# Reading substitutions in a nanobody against a GINS subunit protein

The target is a GINS subunit domain-containing protein from Nitrososphaerota.

Target sequence: MIRIADSEGVHVTGFELAEVKFTFESAVDVDVAGTKIKAREGEVMNLPRYVAAILEGEKYGQIQEQDMVVELKQAIVKENVQGEFEISTLDEHFYIRLRAYMKKLPETDYDKVESMLYSLLRKRHGKIVRLADSSKLTAELSSKMTVEEREFYVKLHEISSGFTGRIMGGEK

Starting nanobody (VHH), numbered sequentially along the chain: EVKLVESGGGLVQPGGSLRLSCAASGSLSSLDDIGWYRQTPGKQRDLVADIDDTGLKVYGDSVKGRFTISRDNTKNTVYLQMNSLKPEDTAVYYCYGLVDFEKNYWGQGTQVTVSS

This is the structural model for those sequences.
Amino acid sequence: MIRIADSEGVHVTGFELAEVKFTFESAVDVDVAGTKIKAREGEVMNLPRYVAAILEGEKYGQIQEQDMVVELKQAIVKENVQGEFEISTLDEHFYIRLRAYMKKLPETDYDKVESMLYSLLRKRHGKIVRLADSSKLTAELSSKMTVEEREFYVKLHEISSGFTGRIMGGEK
Amino acid sequence: EVKLVESGGGLVQPGGSLRLSCAASGSLSSLDDIGWYRQTPGKQRDLVADIDDTGLKVYGDSVKGRFTISRDNTKNTVYLQMNSLKPEDTAVYYCYGLVDFEKNYWGQGTQVTVSS
Repeated sequence: MIRIADSEGVHVTGFELAEVKFTFESAVDVDVAGTKIKAREGEVMNLPRYVAAILEGEKYGQIQEQDMVVELKQAIVKENVQGEFEISTLDEHFYIRLRAYMKKLPETDYDKVESMLYSLLRKRHGKIVRLADSSKLTAELSSKMTVEEREFYVKLHEISSGFTGRIMGGEK
Repeated sequence: EVKLVESGGGLVQPGGSLRLSCAASGSLSSLDDIGWYRQTPGKQRDLVADIDDTGLKVYGDSVKGRFTISRDNTKNTVYLQMNSLKPEDTAVYYCYGLVDFEKNYWGQGTQVTVSS
């Protein structure tokens, strides 16, 4: 079983720069990372995520994560319909967005979404293993995968190719 | 094991309405999700509407405001009320069920044709 809560170390520049909705829970007049922010309690602003994360860490408010239940349900169904050598397209930041969304869920909703995520992961992981065993990562396949999946694919292909090369009498 | 049987498809004029039904052979409470996808030739199946075991409803963008999903647990049946039908709604409509977020069950499909 994959522990989703323990995979928080992945950061990507596009994810951190994207604007998110932030709701202030107190009045502020501060500078954050070179951005001057003045707001009243209850005010909503669109802020770069890295700025919003600092404000949230200082307890000035909360990031309002976009609901991902529809996107996740669609991803599961699409993946189950396609064959074992075909992978559906996910947004490259899909998993990190989903993790951010899941951190905000009440416990009862979290368990359901976690089960959905495990189902999707098992299916895509199996397909990636089969594809990576047979070929290098092409631009076409790369465009269908998240950043984490691309890294996994490349490393797995290197390991698989290295094994085959050693058995056949030398690496190529 | 779940068996799903659709009914209610047919020919309808633009602006008209249809109601699709999906009868499940097992209890609806055994499904995490039940709903409707549609498919036109040469395309992947698209989400139309979904209702989960808590009653949460989800709709595809192109049908929001026009279609309504509902379920009747006493009849073990899910309904899709389709109003303000357009020619682009022409498709085969499939009932689907999801168990353990991994096993998909599909009905045989029912044709909906919107044409003058």

All structures and binding outcomes here are computed predictions, not measurements.

## Step 1: D33F + F101M

Does D33F + F101M impair binding to the target? No; predicted binding is left about intact, and the starting design remains the parent, the best design so far, on which the next substitutions are made.

In CDR1, Asp33 forms a salt bridge with target Lys73, whereas Phe33 rests against that lysine and target Met116. In CDR3, Phe101 lies against target Lys112, Ser115 and Met116. Met101 touches target Met116 and Ser119 and keeps the backbone hydrogen bond to the latter. The substitutions may each be neutral, or they may offset one another.

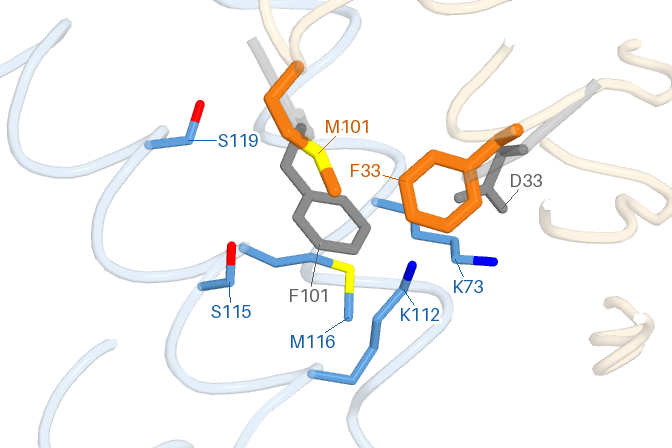
D33F + F101M, with old side chains in gray, new ones in orange, and target Lys73, Lys112, Ser115, Met116 and Ser119 in blue. In every panel, a dashed line is a polar contact in that particular model; a bond that most other predictions lack is treated as absent in the text.

## Step 2: D52P + E102R

Where does D52P + E102R stand relative to the parent? Behind it in predicted binding, so the parent stays.

In the parent, CDR2 Asp52 forms salt bridges with target Lys73 and Lys112. CDR3 Glu102 pairs with target Arg122 and makes a backbone hydrogen bond to target Asn80. The variant cannot be placed reliably, so its contacts are unknown. Proline removes a negative charge and restricts the backbone, while arginine brings a positive charge toward another. Either could explain the loss.

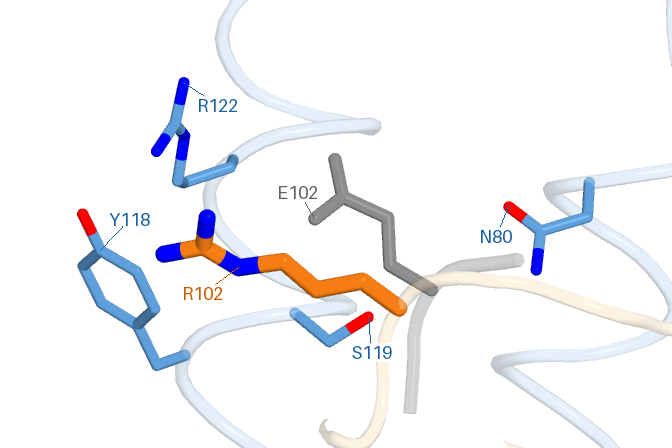
E102R, shown with target Asn80, Tyr118, Ser119 and Arg122.

## Step 3: D32S + N104S

Does D32S + N104S enhance binding? No, computed binding is essentially unaltered, and neither substitution is kept.

CDR1 Asp32 only grazes target Lys112, and CDR3 Asn104 leans on target Asn80. Neither serine holds a lasting contact, although binder Val58 now reaches target Lys73. The original side chains probably contribute little.

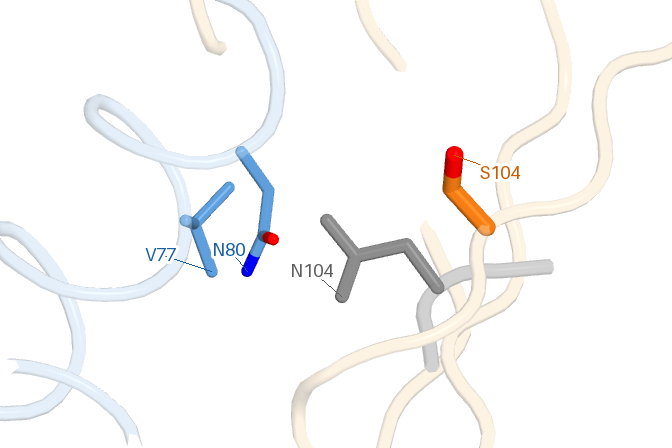
N104S, shown with target Val77 and Asn80.

## Step 4: D52N + D53G

Does D52N + D53G impair binding? Yes, predicted binding is impaired, and the parent is retained.

Binder Asp52 pairs with target Lys73 and Lys112, and its CDR2 neighbor Asp53 also pairs with the latter. Asparagine is close to aspartate in size but uncharged, and glycine has no side chain. No dependable arrangement of the complex emerges. The lysines seem to call for negative charge in this loop, though the added flexibility of glycine could also matter.

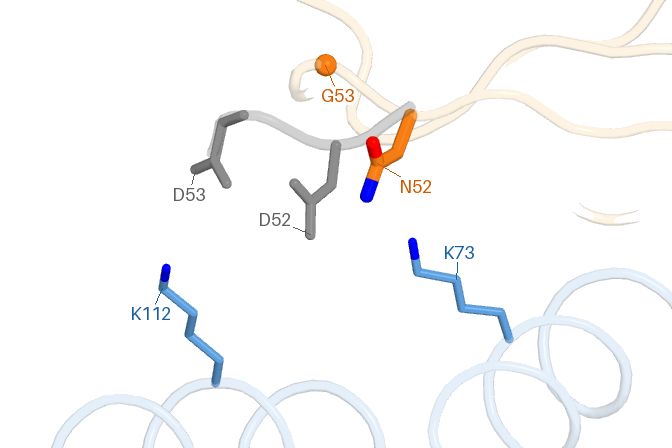
D52N + D53G, shown with target Lys73 and Lys112.

## Step 5: V99L

How does V99L compare with the parent? It is about level in predicted binding and is not carried forward.

Neither valine nor leucine at this CDR3 position makes steady contact with the target, so a slightly larger hydrophobic side chain presumably has nothing to gain.

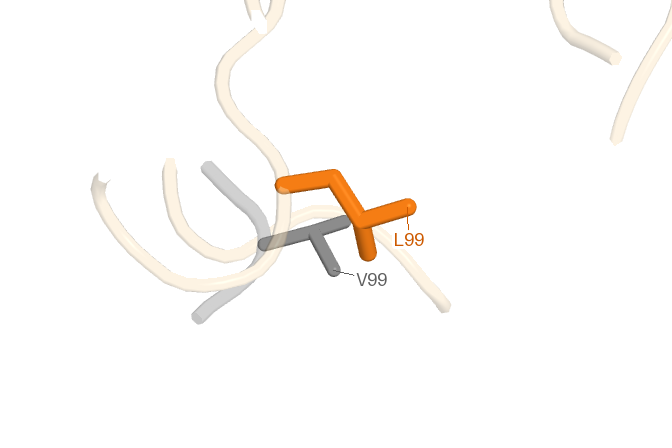
V99L, with no target residue near enough to be drawn.

## Step 6: F101Y + N104V

Does F101Y + N104V enhance binding? Yes, it enhances predicted binding, and the variant becomes the parent.

Like the phenylalanine before it, binder Tyr101 touches target Lys112 and Met116 and makes a backbone hydrogen bond to target Ser119. It also exchanges contact with target Ser115 for Lys73 and adds a hydrogen bond to target Lys112. Binder Val104 keeps the asparagine's contact with target Asn80 and reaches target Val77, a natural partner for a nonpolar side chain.

The binder shifts, losing the salt bridges from its Asp52 and Asp53 to target Lys112 and the backbone hydrogen bond from its Glu102 to target Asn80. The new interactions apparently outweigh these losses, but neither substitution can be credited alone.

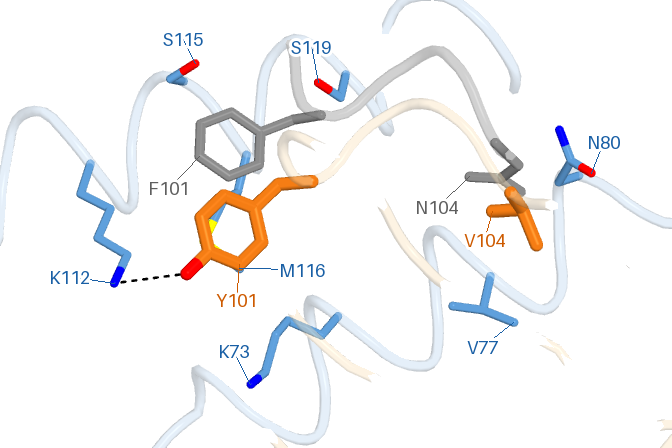
F101Y + N104V, shown with target Lys73, Val77, Asn80, Lys112, Ser115, Met116 and Ser119.

## Step 7: L56W

Does L56W impair binding? No, it improves modelled binding, and Trp56 joins the parent.

In CDR2, Leu56 only brushes target Val70. Tryptophan spreads over target Val69, Lys112 and Val113, and its broad ring probably helps by covering the valines and the hydrocarbon stem of the lysine.

The binder moves again. Framework Tyr37 now meets target Gln74, and framework Leu47 meets target Val70 and Lys73. Target Lys73 loses its packing with binder Asp33 and its salt bridge with binder Asp52, while binder Tyr101 stops packing against target Lys112.

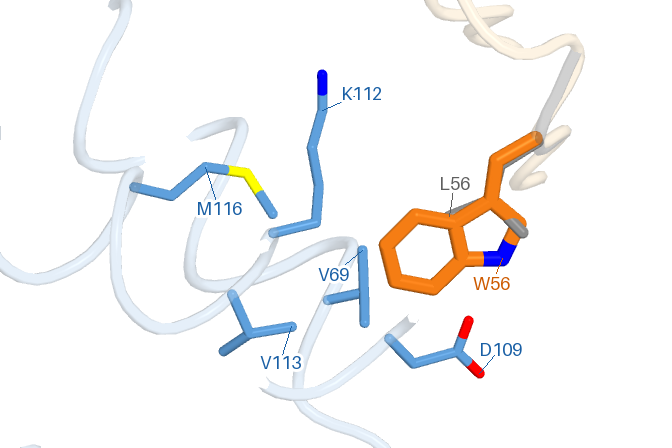
L56W, with the old binder laid onto the new pose beside target Val69, Asp109, Lys112, Val113 and Met116.

## Step 8: D52N + V58I

Where does D52N + V58I stand against the parent? Far behind in predicted binding, so it is set aside.

In the current parent, Asp52 lies against target Lys112 and forms a salt bridge with it, while CDR2 Val58 nestles among target Val69, Val70 and Lys73. The variant has no trustworthy placement. Loss of the charge is a plausible cause, as in step 4, but the bulkier isoleucine may share the blame.

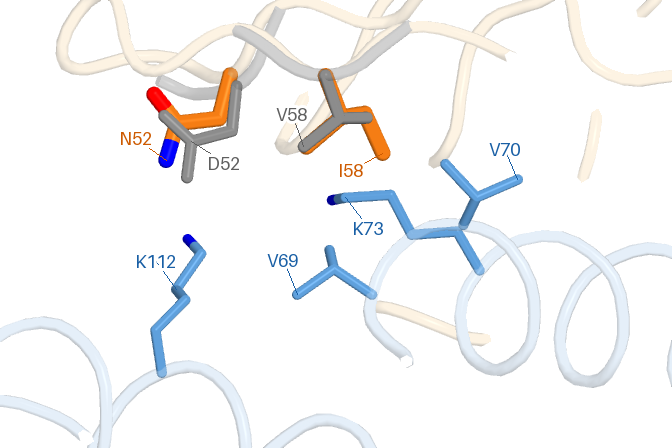
D52N + V58I, with the variant laid onto the earlier design's pose beside target Val69, Val70, Lys73 and Lys112.

## Step 9: V58I + Y101K

Does V58I + Y101K enhance binding? No, it sharply reduces predicted binding, and the parent stays.

Binder Ile58 still touches target Val69 and Val70 but no longer Lys73. The parent's Tyr101 covers target Ser115, Met116 and Ser119 and hydrogen-bonds to target Asn80, Lys112 and Ser119. Lys101 retains only the backbone bond to that serine. Binder Thr54 gains a hydrogen bond to target Lys112, but other contacts go, including the salt bridge from binder Asp50 to target Lys73.

A flexible, positive side chain seems a poor replacement for a ring on this lysine-rich surface. However, V58I also appears in the large drop of step 8, so the cause is unresolved.

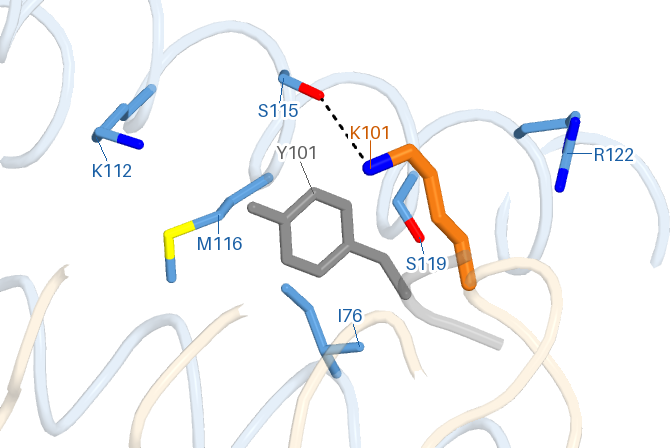
Y101K, shown with target Ile76, Lys112, Ser115, Met116, Ser119 and Arg122.

## Step 10: Y96V

Does Y96V impair binding? Yes, binding is predicted to weaken, so Tyr96 is kept.

At the base of CDR3, Tyr96 rests on target Val77. Valine makes no lasting target contact, probably because it is too short. Binder Leu98 now touches target Val77, and binder Val104 trades target Val81 for Asn80, while binder Tyr37 leaves target Gln74. The rearrangement does not appear to make up for the missing ring.

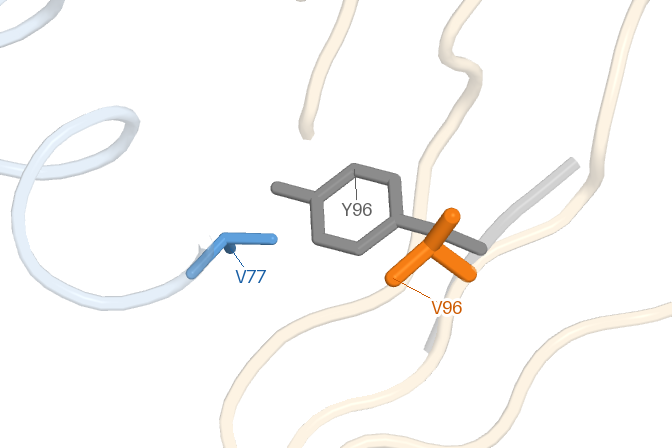
Y96V, shown with target Val77.

## Step 11: D52W + D53K

Where does D52W + D53K fall relative to the parent? Far behind in computed binding, and the parent is unchanged.

The parent's Asp52 and Asp53 each form a salt bridge with target Lys112. The variant finds no convincing position on the target. A bulky ring and a positive charge would remove that attraction and could add crowding and repulsion.

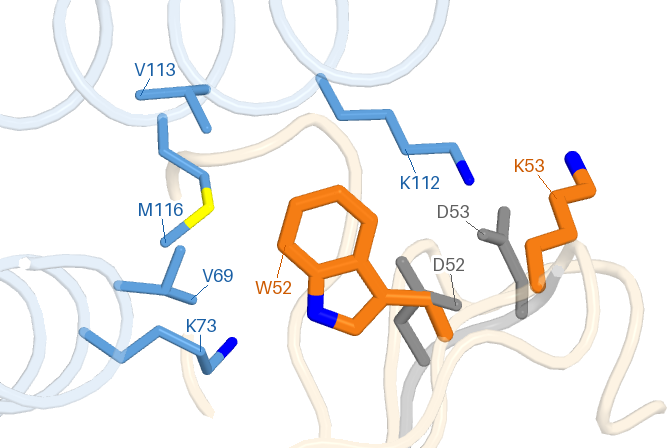
D52W + D53K, shown with target Val69, Lys73, Lys112, Val113 and Met116.

## Step 12: V104M

Does V104M enhance binding? No, it greatly reduces predicted binding, so Val104 stays.

Binder Val104 sits against target Val77 and Val81, a hydrophobic patch on a helix. Methionine touches the polar target Asn80 instead. Framework Arg45 picks up target Val81, but backbone hydrogen bonds disappear between binder Leu47 and target Gln74 and between binder Tyr101 and target Asn80. Binder Asp52 also loses its packing against target Lys112. Since methionine is hydrophobic too, the compact, branched shape of valine is probably what suits this patch.

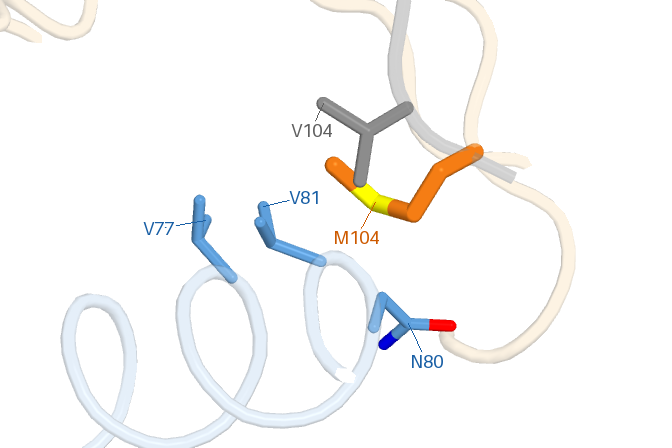
V104M, shown with target Val77, Asn80 and Val81.

## Step 13: D50W + W56F

Does D50W + W56F impair binding? Yes, predicted binding is severely impaired, and neither substitution is adopted.

CDR2 Asp50 lies against target Lys73 and pairs with its charge. Trp50 touches that lysine and target Val70 but cannot form a salt bridge. Binder Phe56 holds none of the tryptophan's contacts with target Val69, Lys112 and Val113. The binder shifts, gaining some packing elsewhere while its Tyr37 and Leu47 lose the contacts acquired in step 7. Both the lost charge and the smaller ring may contribute.

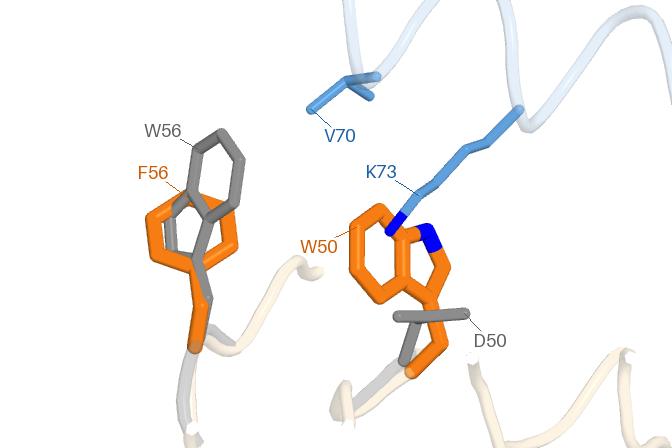
D50W + W56F, with the old binder laid onto the new pose beside target Val70 and Lys73.

## Step 14: W56V + D100F

How does W56V + D100F stand relative to the parent? Behind it in predicted binding, so the parent holds.

Binder Val56 loses the tryptophan's hold on target Val69, Lys112 and Val113. In CDR3, Asp100 only skims target Ser119, and Phe100 finds no steady partner. As the binder repositions, its Tyr37 moves from target Gln74 to Lys78, and its Leu47 leaves target Val70 and Lys73. Together with steps 7 and 13, this suggests that position 56 needs the reach of tryptophan, although an effect of D100F cannot be excluded.

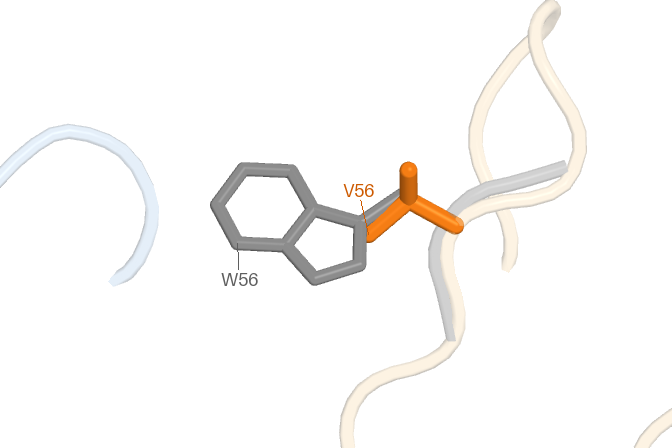
W56V, with the old binder laid onto the new pose and no target residue near enough to be drawn.

## Step 15: D33F + V58T

Does D33F + V58T enhance binding? Yes, it enhances predicted binding, and both substitutions are kept.

Binder Phe33 replaces the aspartate's salt bridge to target Lys73 with packing against that lysine and target Met116. Binder Thr58 gives up the valine's contacts with target Val69 and Val70, but stays against target Lys73 and adds a hydrogen bond to it. Elsewhere, binder Thr54 hydrogen-bonds to target Lys112 and binder Trp56 reaches target Met116. Losses include the salt bridge from binder Asp53 to target Lys112.

Threonine offers a hydroxyl at about the size of valine, which plausibly suits a neighboring lysine. Still, it cannot take sole credit, because the level result for D33F in step 1 comes with another partner and another parent.

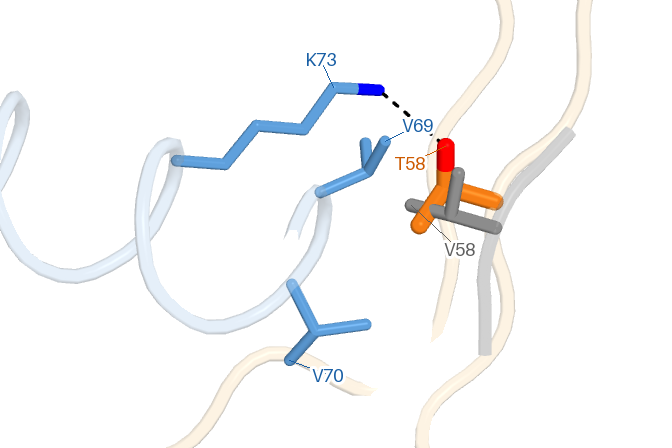
V58T, shown with target Val69, Val70 and Lys73.

## The design with D33F + L56W + V58T + F101Y + N104V

The best design overall combines the substitutions of steps 6, 7 and 15. It is predicted to bind far better than the start, and its interface is modelled with confidence.

Final sequence: EVKLVESGGGLVQPGGSLRLSCAASGSLSSLDFIGWYRQTPGKQRDLVADIDDTGWKTYGDSVKGRFTISRDNTKNTVYLQMNSLKPEDTAVYYCYGLVDYEKVYWGQGTQVTVSS

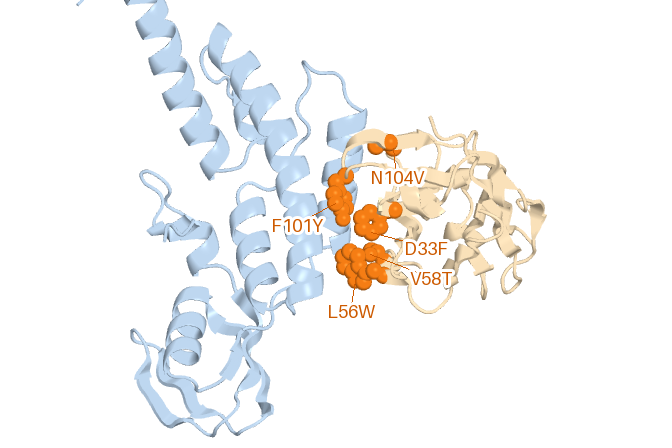
The whole final complex, with the target in pale blue, the binder in pale orange and side chains that differ from the start as orange spheres.

## What this target wants from a binder

The predictions favor surrounding target Lys73 and Lys112 with acids, hydroxyls and rings. Binder Asp50 and Thr58 engage the first lysine, and binder Asp52 and Thr54 the second. Every variant that replaces Asp50 or Asp52 fares worse, though always alongside another substitution. The salt bridges of binder Asp33 and Asp53 appear more dispensable.

Aromatic side chains are favored around target Met116, which binder Phe33, Trp56 and Tyr101 all touch. The evidence is clearest for Trp56, which improves predicted binding on its own and also covers target Val69 and Lys112.

At target Val77 and Val81, the predictions favor a compact valine at binder position 104, supported by Tyr96. The framework contributes too, with Tyr37 and Trp106 against target Val77, Leu47 against target Lys73 and Gln74, and Gln44 hydrogen-bonded to target Lys78.

In the binder, the predictions argue against methionine at 104, valine at 96, smaller side chains at 56 and removal of the acids at 50 and 52. Isoleucine at 58 and positive charges at 53, 101 or 102 also look unfavorable, although that evidence comes only from paired substitutions.